The target was prephenate dehydrogenase [NADP(+)] (TYR1) from Saccharomyces cerevisiae.

Target sequence: KVIGIIGLGDMGLLYANKFTDAGWGVICCDREEYYDELKEKYASAKFELVKNGHLVSRQSDYIIYSVEASNISKIVATYGPSSKVGTIVGGQTSCKLPEIEAFEKYLPKDCDIITVHSLHGPKVNTEGQPLVIINHRSQYPESFEFVNSVMACLKSKQVYLTYEEHDKITADTQAVTHAAFLSMGSAWAKIKIYPWTLGVNKWYGGLENVKVNISLRIYSNKWHVYAGLAITNPSAHQQILQYATSATELFSLMIDNKEQELTDRLLKAKQFVFGKHTGLLLLD

Starting nanobody, numbered sequentially: EVQLLESGGGEVQPGGSLRLSCAASGFTFSSYEMSWYRQAPGKQREWVSTITSGGDTNYASSVKGRFTISRDNAKNTLYLQMSSLRAEDTAVYYCARDTGYGWRDYGEDYWGQGTLVTVKP

A model of the two together, with the target as the first chain:
């Protein structure tokens, strides 16, 4: 069986190399105008480069669209109709609703839809990192097993969700987290505080170092990653607003010297996070 | 500096026609795939149509058969001919340059300011 990858950005390239290293046959493309450039750049690669997504689609039994979420619809409209009978198709976007809509609109109806999302950057070792697998449409019973066998080479921790669950969880966890750390960085820049410029600083404990490292990682990502997490996910808008509202409410208690109310609010949040009867379960 | 300037929007009756233009500068226009997107109030921006550097076209299912994308490389101009307009076509229309591996967009400096199309009885 042949795996097709449409899009050779950082994550598409990661997948292509992992799959070929595991012994899978892999056919890849990007935009036609990049073909000669990429053929030279990847002359020693184990994957096969072809000119366009029609050639990928007509030869592949499993196709992964590794493209930006804002472009998924047009690219699936262009190349999806060239898919073979019973081809498994999926994407890698960080917001699944537009991707699922594009697949439903433009793929032949006999295609299966099983999509993924690696919850790490392309420069990270994949072993142990979360990998979301979404079995949206499986008309052939072997399709889901096949995708799982292909993804096994990543040695990731596989998490199975619907696309609705994925988008809600992503809004609650990644989009809000990114918004919070971006806001902290913006505040530091505005008041010109440089918490990491001291290098070795014995004042800061392990938690402060974790926060600084998370901030640096988030700011070092490409801008469109954050736009995708926040702008294209409607659930993210509501959660980011609730985050900002909660931050403002806590600040109001602080400037009004409402120490007991602040403490009660934080204790209620702690009880919700850890549960009344379960103890500390997070961050093992 | 990459600049994209849309024009040609306006009010039109259902069943009417409009032609949108996008003047491009600051890059080699003929080398890039170009697209139209639209955004209705309260909705996410959606893809409408694409034309490759070689002139191949594709369309969203909601507009196929009614809209025609074209380009004039000598004038660095992208066009969208809209016909048989419907109320659901009401939106701000944006022209965009697609670049980068994996069809990545490079932020809003590769998008125009938009031109409003309103379809009203």
């Amino acid at each position: 069986k042949v795996i097709g990858i449409i899009g050779l950005g950082d994550m598409g390239l990661l997948y292509a190399n992992k799959f070929t290293d595991a012994g899978w046959g892999v056919i890849c493309c990007d935009r036609e105008e990049y073909y000669d450039e990429l053929k030279e750049k990847y002359a020693s690669a184990k994957f096969e480069l072809v000119k366009n997504g029609h050639l990928v689609s007509r030869q592949s039994d499993y196709i992964i669209y590794s493209v930006e979420a804002s472009n998924i619809s047009k690219i699936v409209a262009t190349y999806g109709p060239s898919s073979k009978v019973g081809t498994i198709v999926g994407g890698q976007t960080s917001c699944k609703l537009p991707e699922i809509e594009a697949f439903e609109k433009y793929l032949p109806k006999d295609c299966d839809i099983i999509t993924v999302h690696s919850l790490h950057g392309p420069k990270v070792n994949t072993e142990g990192q979360p990998l979301v697998i979404i079995n949206h449409r499986s008309q052939y019973p072997e399709s889901f097993e096949f995708v799982n066998s292909v993804m096994a080479c990543l040695k990731s921790k596989q998490v199975y969700l619907t696309y609705e669950e994925h988008d809600k969880i992503t809004a609650d966890t990644q989009a809000v987290t990114h918004a919070a750390f971006l806001s902290m960085g913006s505040a530091w820049a505005k008041i010109k505080i440089y918490p990491w410029t001291l290098g070795v600083n014995k004042w800061y404990g392990g938690l402060e170092n974790v926060k600084v490292n998370i901030s640096l990682r988030i700011y070092s990502n490409k801008w469109h990653v954050y736009a995708g997490l926040a702008i294209t996910n409607p659930s993210a808008h509501q959660q980011i607003l609730q985050y900002a509202t909660s931050a403002t409410e806590l600040f109001s208690l602080m400037i009004d010297n409402k120490e007991q109310e602040l403490t009660d609010r934080l204790l209620k949040a702690k009880q919700f996070v850890f549960g009344k009867h379960t103890g500390l379960l997070l961050l093992d | 500096e990459v600049q994209l300037l849309e024009s040609g929007g306006g009010e039109v009756q259902p069943g009417g026609s409009l032609r949108l233009s996008c003047a491009a500068s600051g890059f080699t226009f003929s080398s890039y795939e170009m697209s139209w997107y639209r955004q209705a109030p309260g909705k996410q921006r959606e893809w409408v149509s694409t034309i490759t550097s070689g002139g191949d076209t594709n369309y969203a299912s909601s507009v196929k058969g009614r809209f025609t994308i074209s380009r004039d490389n000598a004038k660095n101009t992208l066009y969208l001919q809209m016909s048989s307009l419907r109320a659901e076509d009401t939106a701000v229309y944006y022209c965009a340059r697609d670049t980068g591996y994996g069809w990545r967009d490079y932020g809003e400096d590769y998008w125009g300011q938009g031109t409003l199309v309103t379809v009203k009885p």

All structures and binding changes came from a model's predictions for each variant, not from measurement.

## Step 1: R97K and D105T

We begin in the binder's CDR3, where R97K and D105T were predicted to make no difference. The model could not place the nanobody reliably with or without them, leaving no contacts to compare. The starting design remained the incumbent, our best so far.

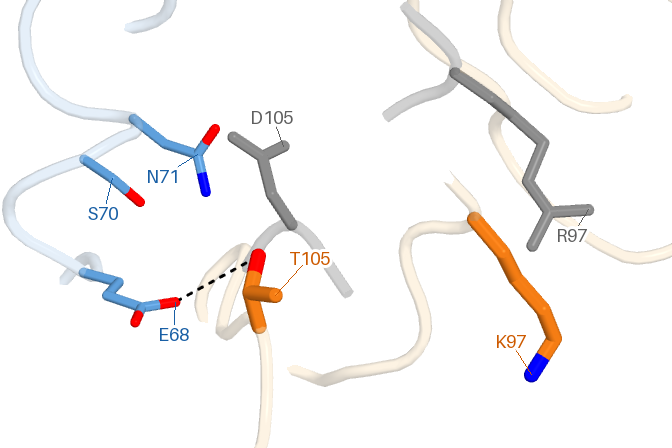
D105T and R97K with target E68, S70 and N71; old side chains are gray, new ones orange and target residues blue. Dashes in these pictures mark polar contacts in a single prediction; the text counts only contacts that most of the models share.

## Step 2: S53E and R97K

Pairing S53E with R97K was predicted to strengthen binding greatly, and this design became the incumbent. A credible pose emerged, with E53 in CDR2 forming a salt bridge to target K222. Binder K97 made no lasting contact, so the new acid seemed the likelier cause, although it was not tested alone.

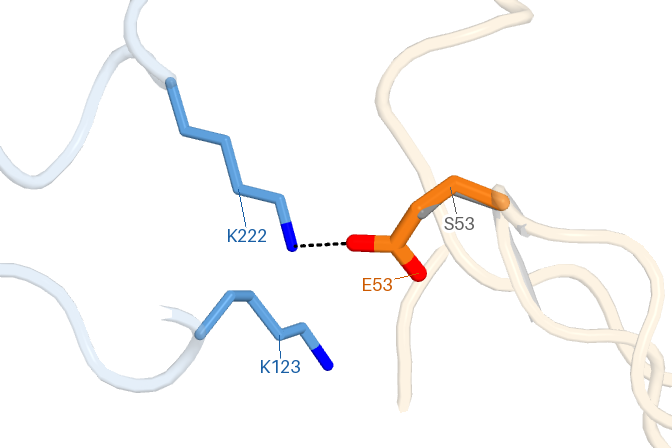
S53E with target K123 and K222, the old binder overlaid on the new pose.

## Step 3: E53S and R104S

With E53S and R104S, the nanobody was far less likely to bind, by the model. The swaps removed the acid paired with target K222 and the arginine resting against target E68. No reliable pose survived, and the incumbent stayed.

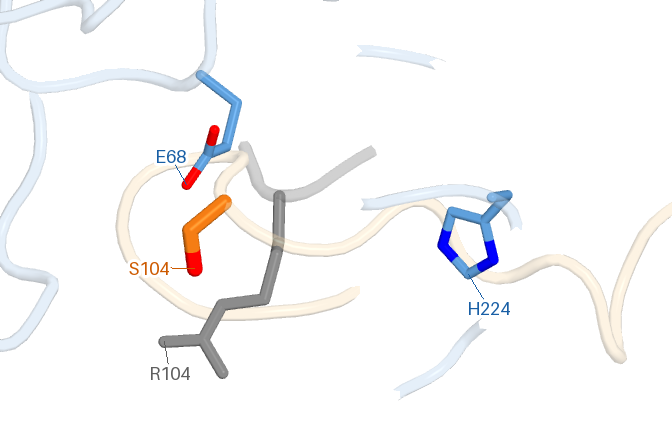
R104S with target E68 and H224.

## Step 4: E53S and R104K

E53S with R104K was also predicted to be very harmful and was discarded. Lysine preserved the positive charge at binder position 104, yet the pose again became uncertain. That pointed toward the shared loss of E53, though arginine's shape could also have mattered.

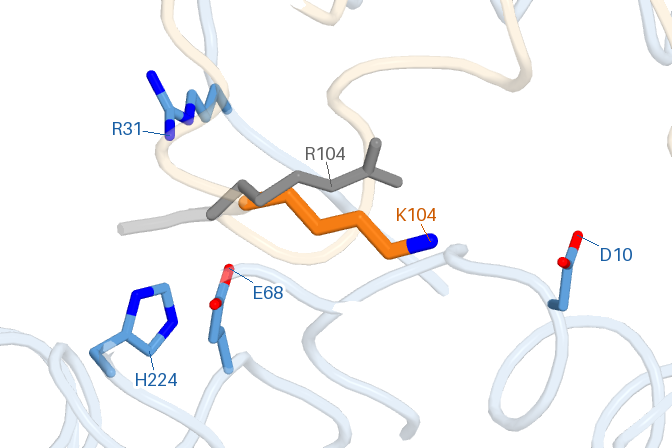
R104K with target D10, R31, E68 and H224.

## Step 5: M34I, E53D and N58Y

Together, M34I, E53D and N58Y were predicted to be harmless but no improvement, so the incumbent held. The shorter D53 lost the bridge to target K222, and I34, like the methionine, made no steady contact. Y58 lay against target E40 and K41, where asparagine had only grazed K41. Binder K64 gained a salt bridge to target E40 as binder S61 lost a backbone hydrogen bond to it. Gains and losses may have cancelled.

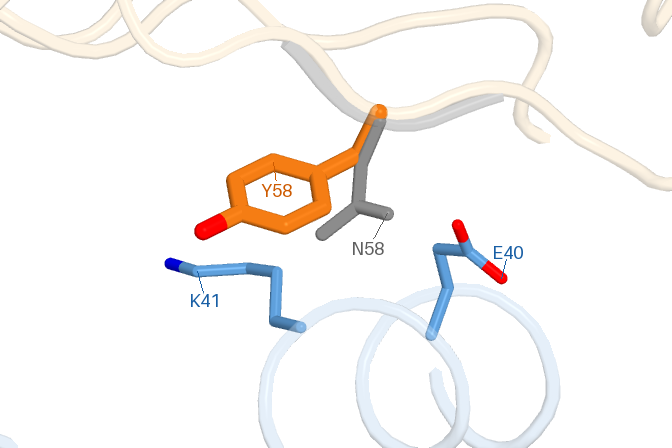
N58Y with target E40 and K41, the old binder overlaid on the new pose.

## Step 6: E53D, N58Y and G107S

The combination of E53D, N58Y and G107S was expected to enhance affinity and became the incumbent. The salt bridge from binder position 53 moved from target K222 to K123, and Y58 settled against target K41. Binder position 107 had no steady contact before or after, and binder R104 now sat near the similarly charged target K222. The tyrosine's larger surface may have helped, but no swap was isolated.

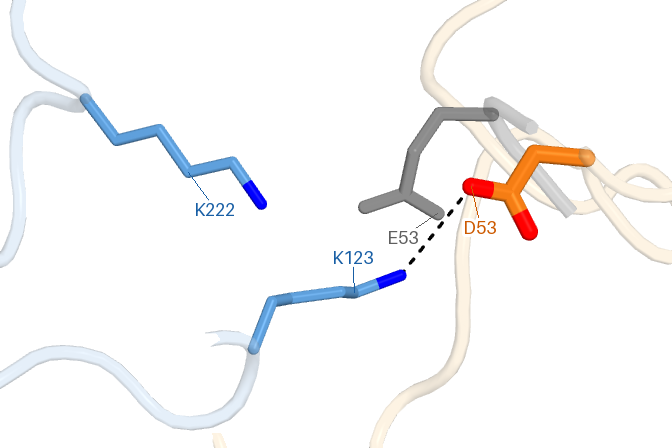
E53D with target K123 and K222.

## Step 7: S31D, D53E and Y58N

Next came S31D, D53E and Y58N, which were predicted to weaken binding and were dropped. E53 kept the bridge to target K123, which D31 only brushed, while N58 gave up most of the contact with target K41. Binder Y32 also left target K222. The lost packing perhaps outweighed new polar bonds from binder R45 to target E33 and Y34.

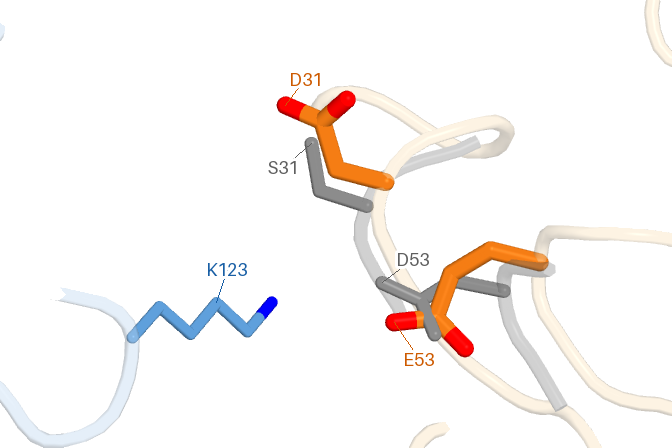
D53E and S31D with target K123.

## Step 8: S31D, M34I and D53E

The variant carrying S31D, M34I and D53E was expected to be a weaker binder than the incumbent, which stayed. D31 skimmed target S220 and K222, and I34 remained unengaged. E53 still touched target K123 but formed no salt bridge, and both it and binder E33 approached target D10. Repulsion between these acids plausibly contributed, as may the separation of binder R104 from target E68.

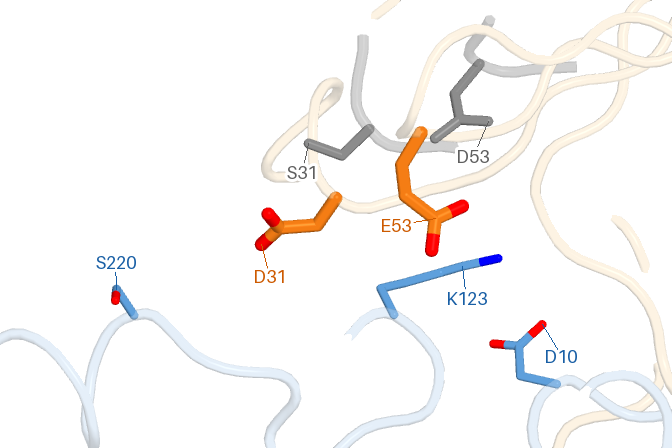
D53E and S31D with target D10, K123 and S220.

## Step 9: Y32D, Y58H, G100D and Y101L

Four swaps, Y32D, Y58H, G100D and Y101L, were expected to reduce affinity sharply, and none was kept. In the incumbent, Y32 had leaned on target K222 and Y58 on target K41. Binder Y101 had nestled against target Y34, E37 and L38, hydrogen bonding to E37. The variant removed all three tyrosines and put an acid where glycine had skirted target D30. Any of these could have hurt, and there was no dependable pose to inspect.

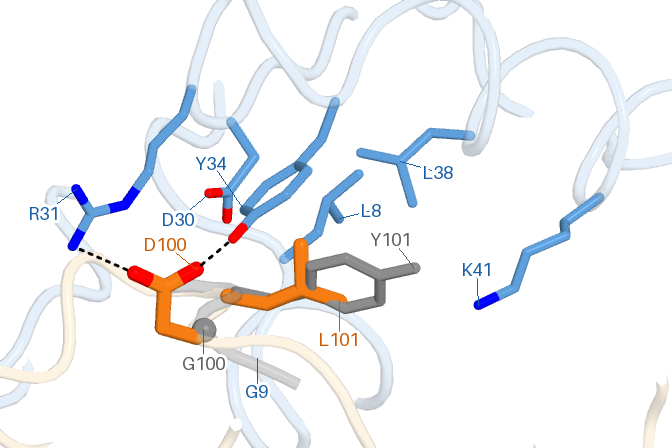
Y101L and G100D with target L8, G9, D30, R31, Y34, L38 and K41.

## Step 10: M34I and G54S

M34I and G54S left predicted binding about the same. Neither binder position engaged the target steadily before or after, consistent with a neutral result. The incumbent was retained.

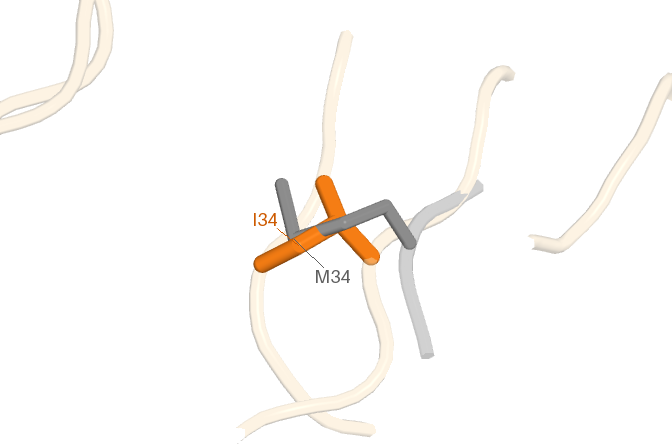
M34I, with no target residue near enough to draw.

## Step 11: M34I, S35H, D53E and Y58N

Combining M34I, S35H, D53E and Y58N was predicted to be helpful, and all four entered the new incumbent. Their own contacts hardly explained it: I34 had none that lasted, H35 and N58 only grazed target K41, and position 53 traded its bridge to target K123 for a glancing touch. Elsewhere, however, binder framework residue R45 gained packing against target Y34 and a salt bridge to target E37. The benefit may thus have come from a shifted pose.

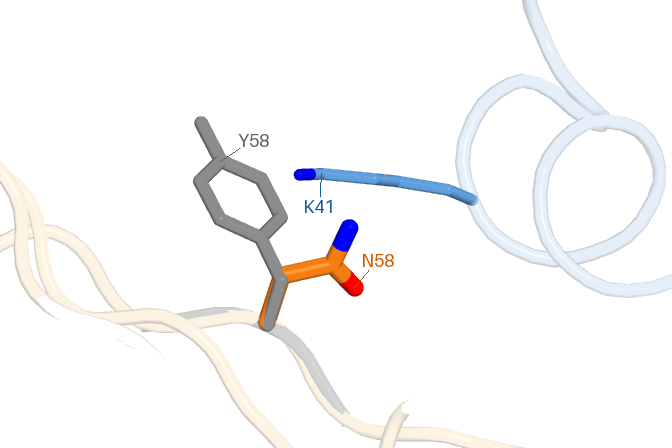
Y58N with target K41, the old binder overlaid on the new pose.

## Step 12: I34M and H35S

The reversions I34M and H35S were predicted to weaken binding greatly and were not adopted. The histidine's light touch on target K41 vanished, as did both contacts of binder R45. Binder E53 regained its bridge to target K222 but also neared target D10. Since earlier variants with M34I had brought no gain without H35, the histidine probably mattered more, although the pair was not separated here.

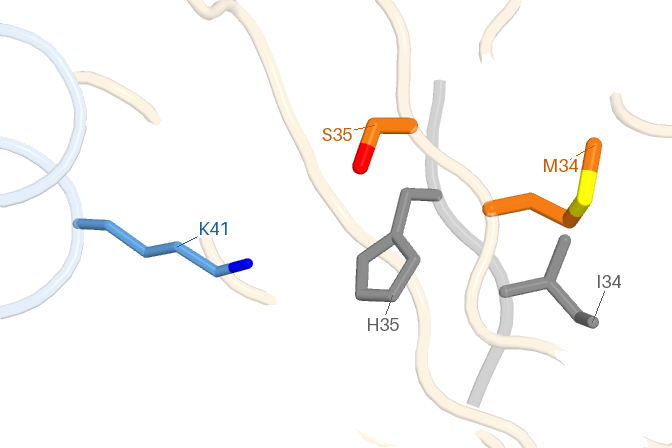
H35S and I34M with target K41.

## Step 13: F27Q and R104E

F27Q with R104E made binding less likely, by the model, so the incumbent stood. Binder position 27 had no steady contact either way. E104 turned a like-charge encounter with target K222 into a salt bridge, but the backbone hydrogen bond to target R31 disappeared. Binder Y37 also lost its hydrogen bond to target E37, and binder R45 its packing against target Y34. An attractive local charge pair may not have repaid those wider losses.

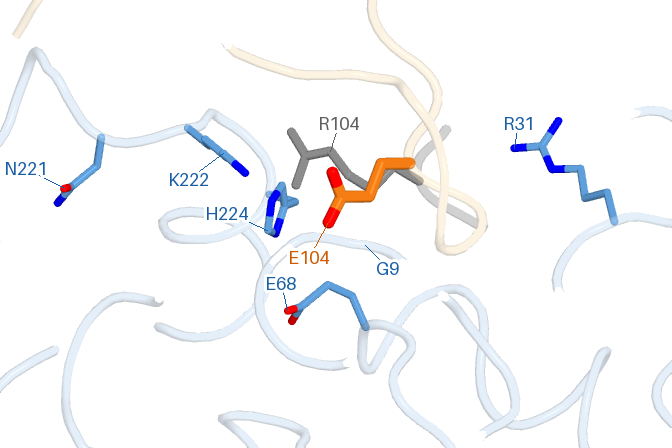
R104E with target G9, R31, E68, N221, K222 and H224.

## Step 14: Y32Q and G100L

Y32Q and G100L were expected to give a much weaker binder and were set aside. Binder position 32 had no lasting contact in either design. L100 pressed against target Y34, where glycine had only skimmed target D30, R31 and Y34, and binder R45 lost its hold on target Y34 and E37. The added bulk may have displaced the framework.

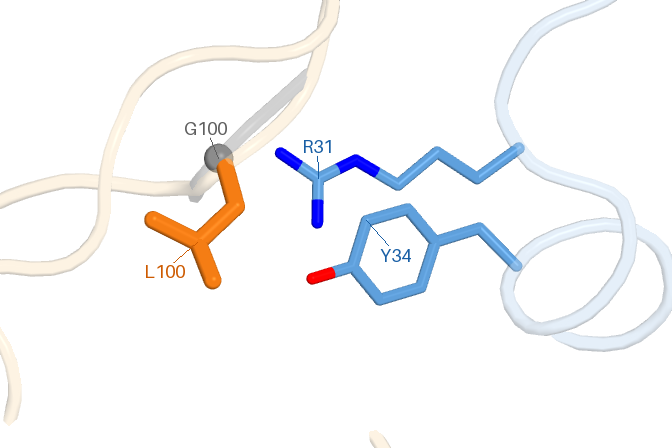
G100L with target R31 and Y34.

## What the predictions favored

The best design came from step 11. It carried M34I, S35H, S53E, R97K and G107S and was predicted to bind far better than the start.

Final sequence: EVQLLESGGGEVQPGGSLRLSCAASGFTFSSYEIHWYRQAPGKQREWVSTITEGGDTNYASSVKGRFTISRDNAKNTLYLQMSSLRAEDTAVYYCAKDTGYGWRDYSEDYWGQGTLVTVKP

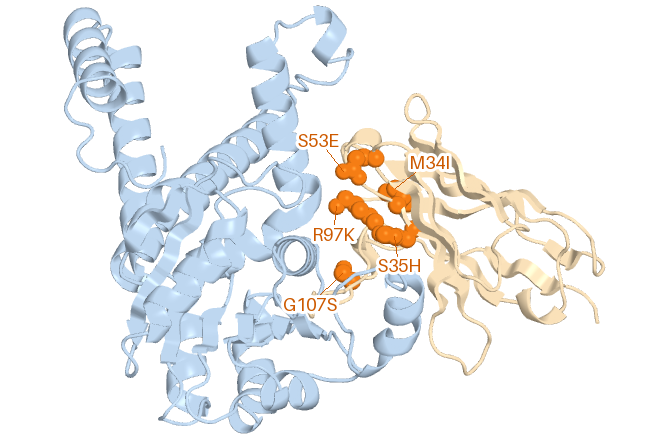
The final complex, with the target pale blue, the binder pale orange and side chains that differ from the start as orange spheres.

The binder's CDR3 carried much of the modelled interface. Aromatic Y101 lay against target Y34, E37, L38 and K41, while W103, never swapped, sat among target I6, G7, D30, R31, V67, I75 and Y79. Backbone hydrogen bonds joined binder G102 to target D30 and E68, and binder R104 to target R31. Binder D105 hydrogen bonded to target S70 and N71. The framework supplied a second patch, with binder Y37, R45, W47 and S61 along the target helix from Y34 to K41.

In the binder, the predictions favored keeping those aromatic and polar contacts, with an acid at 53 near target K123 and K222, histidine at 35 alongside isoleucine at 34, glycine at 100 and arginine at 104. They disfavored variants with serine at 53, aspartate at 31, a bulky or acidic residue at 100, or several contacting tyrosines removed at once. Because the swaps came in groups, each single-position preference remained an inference.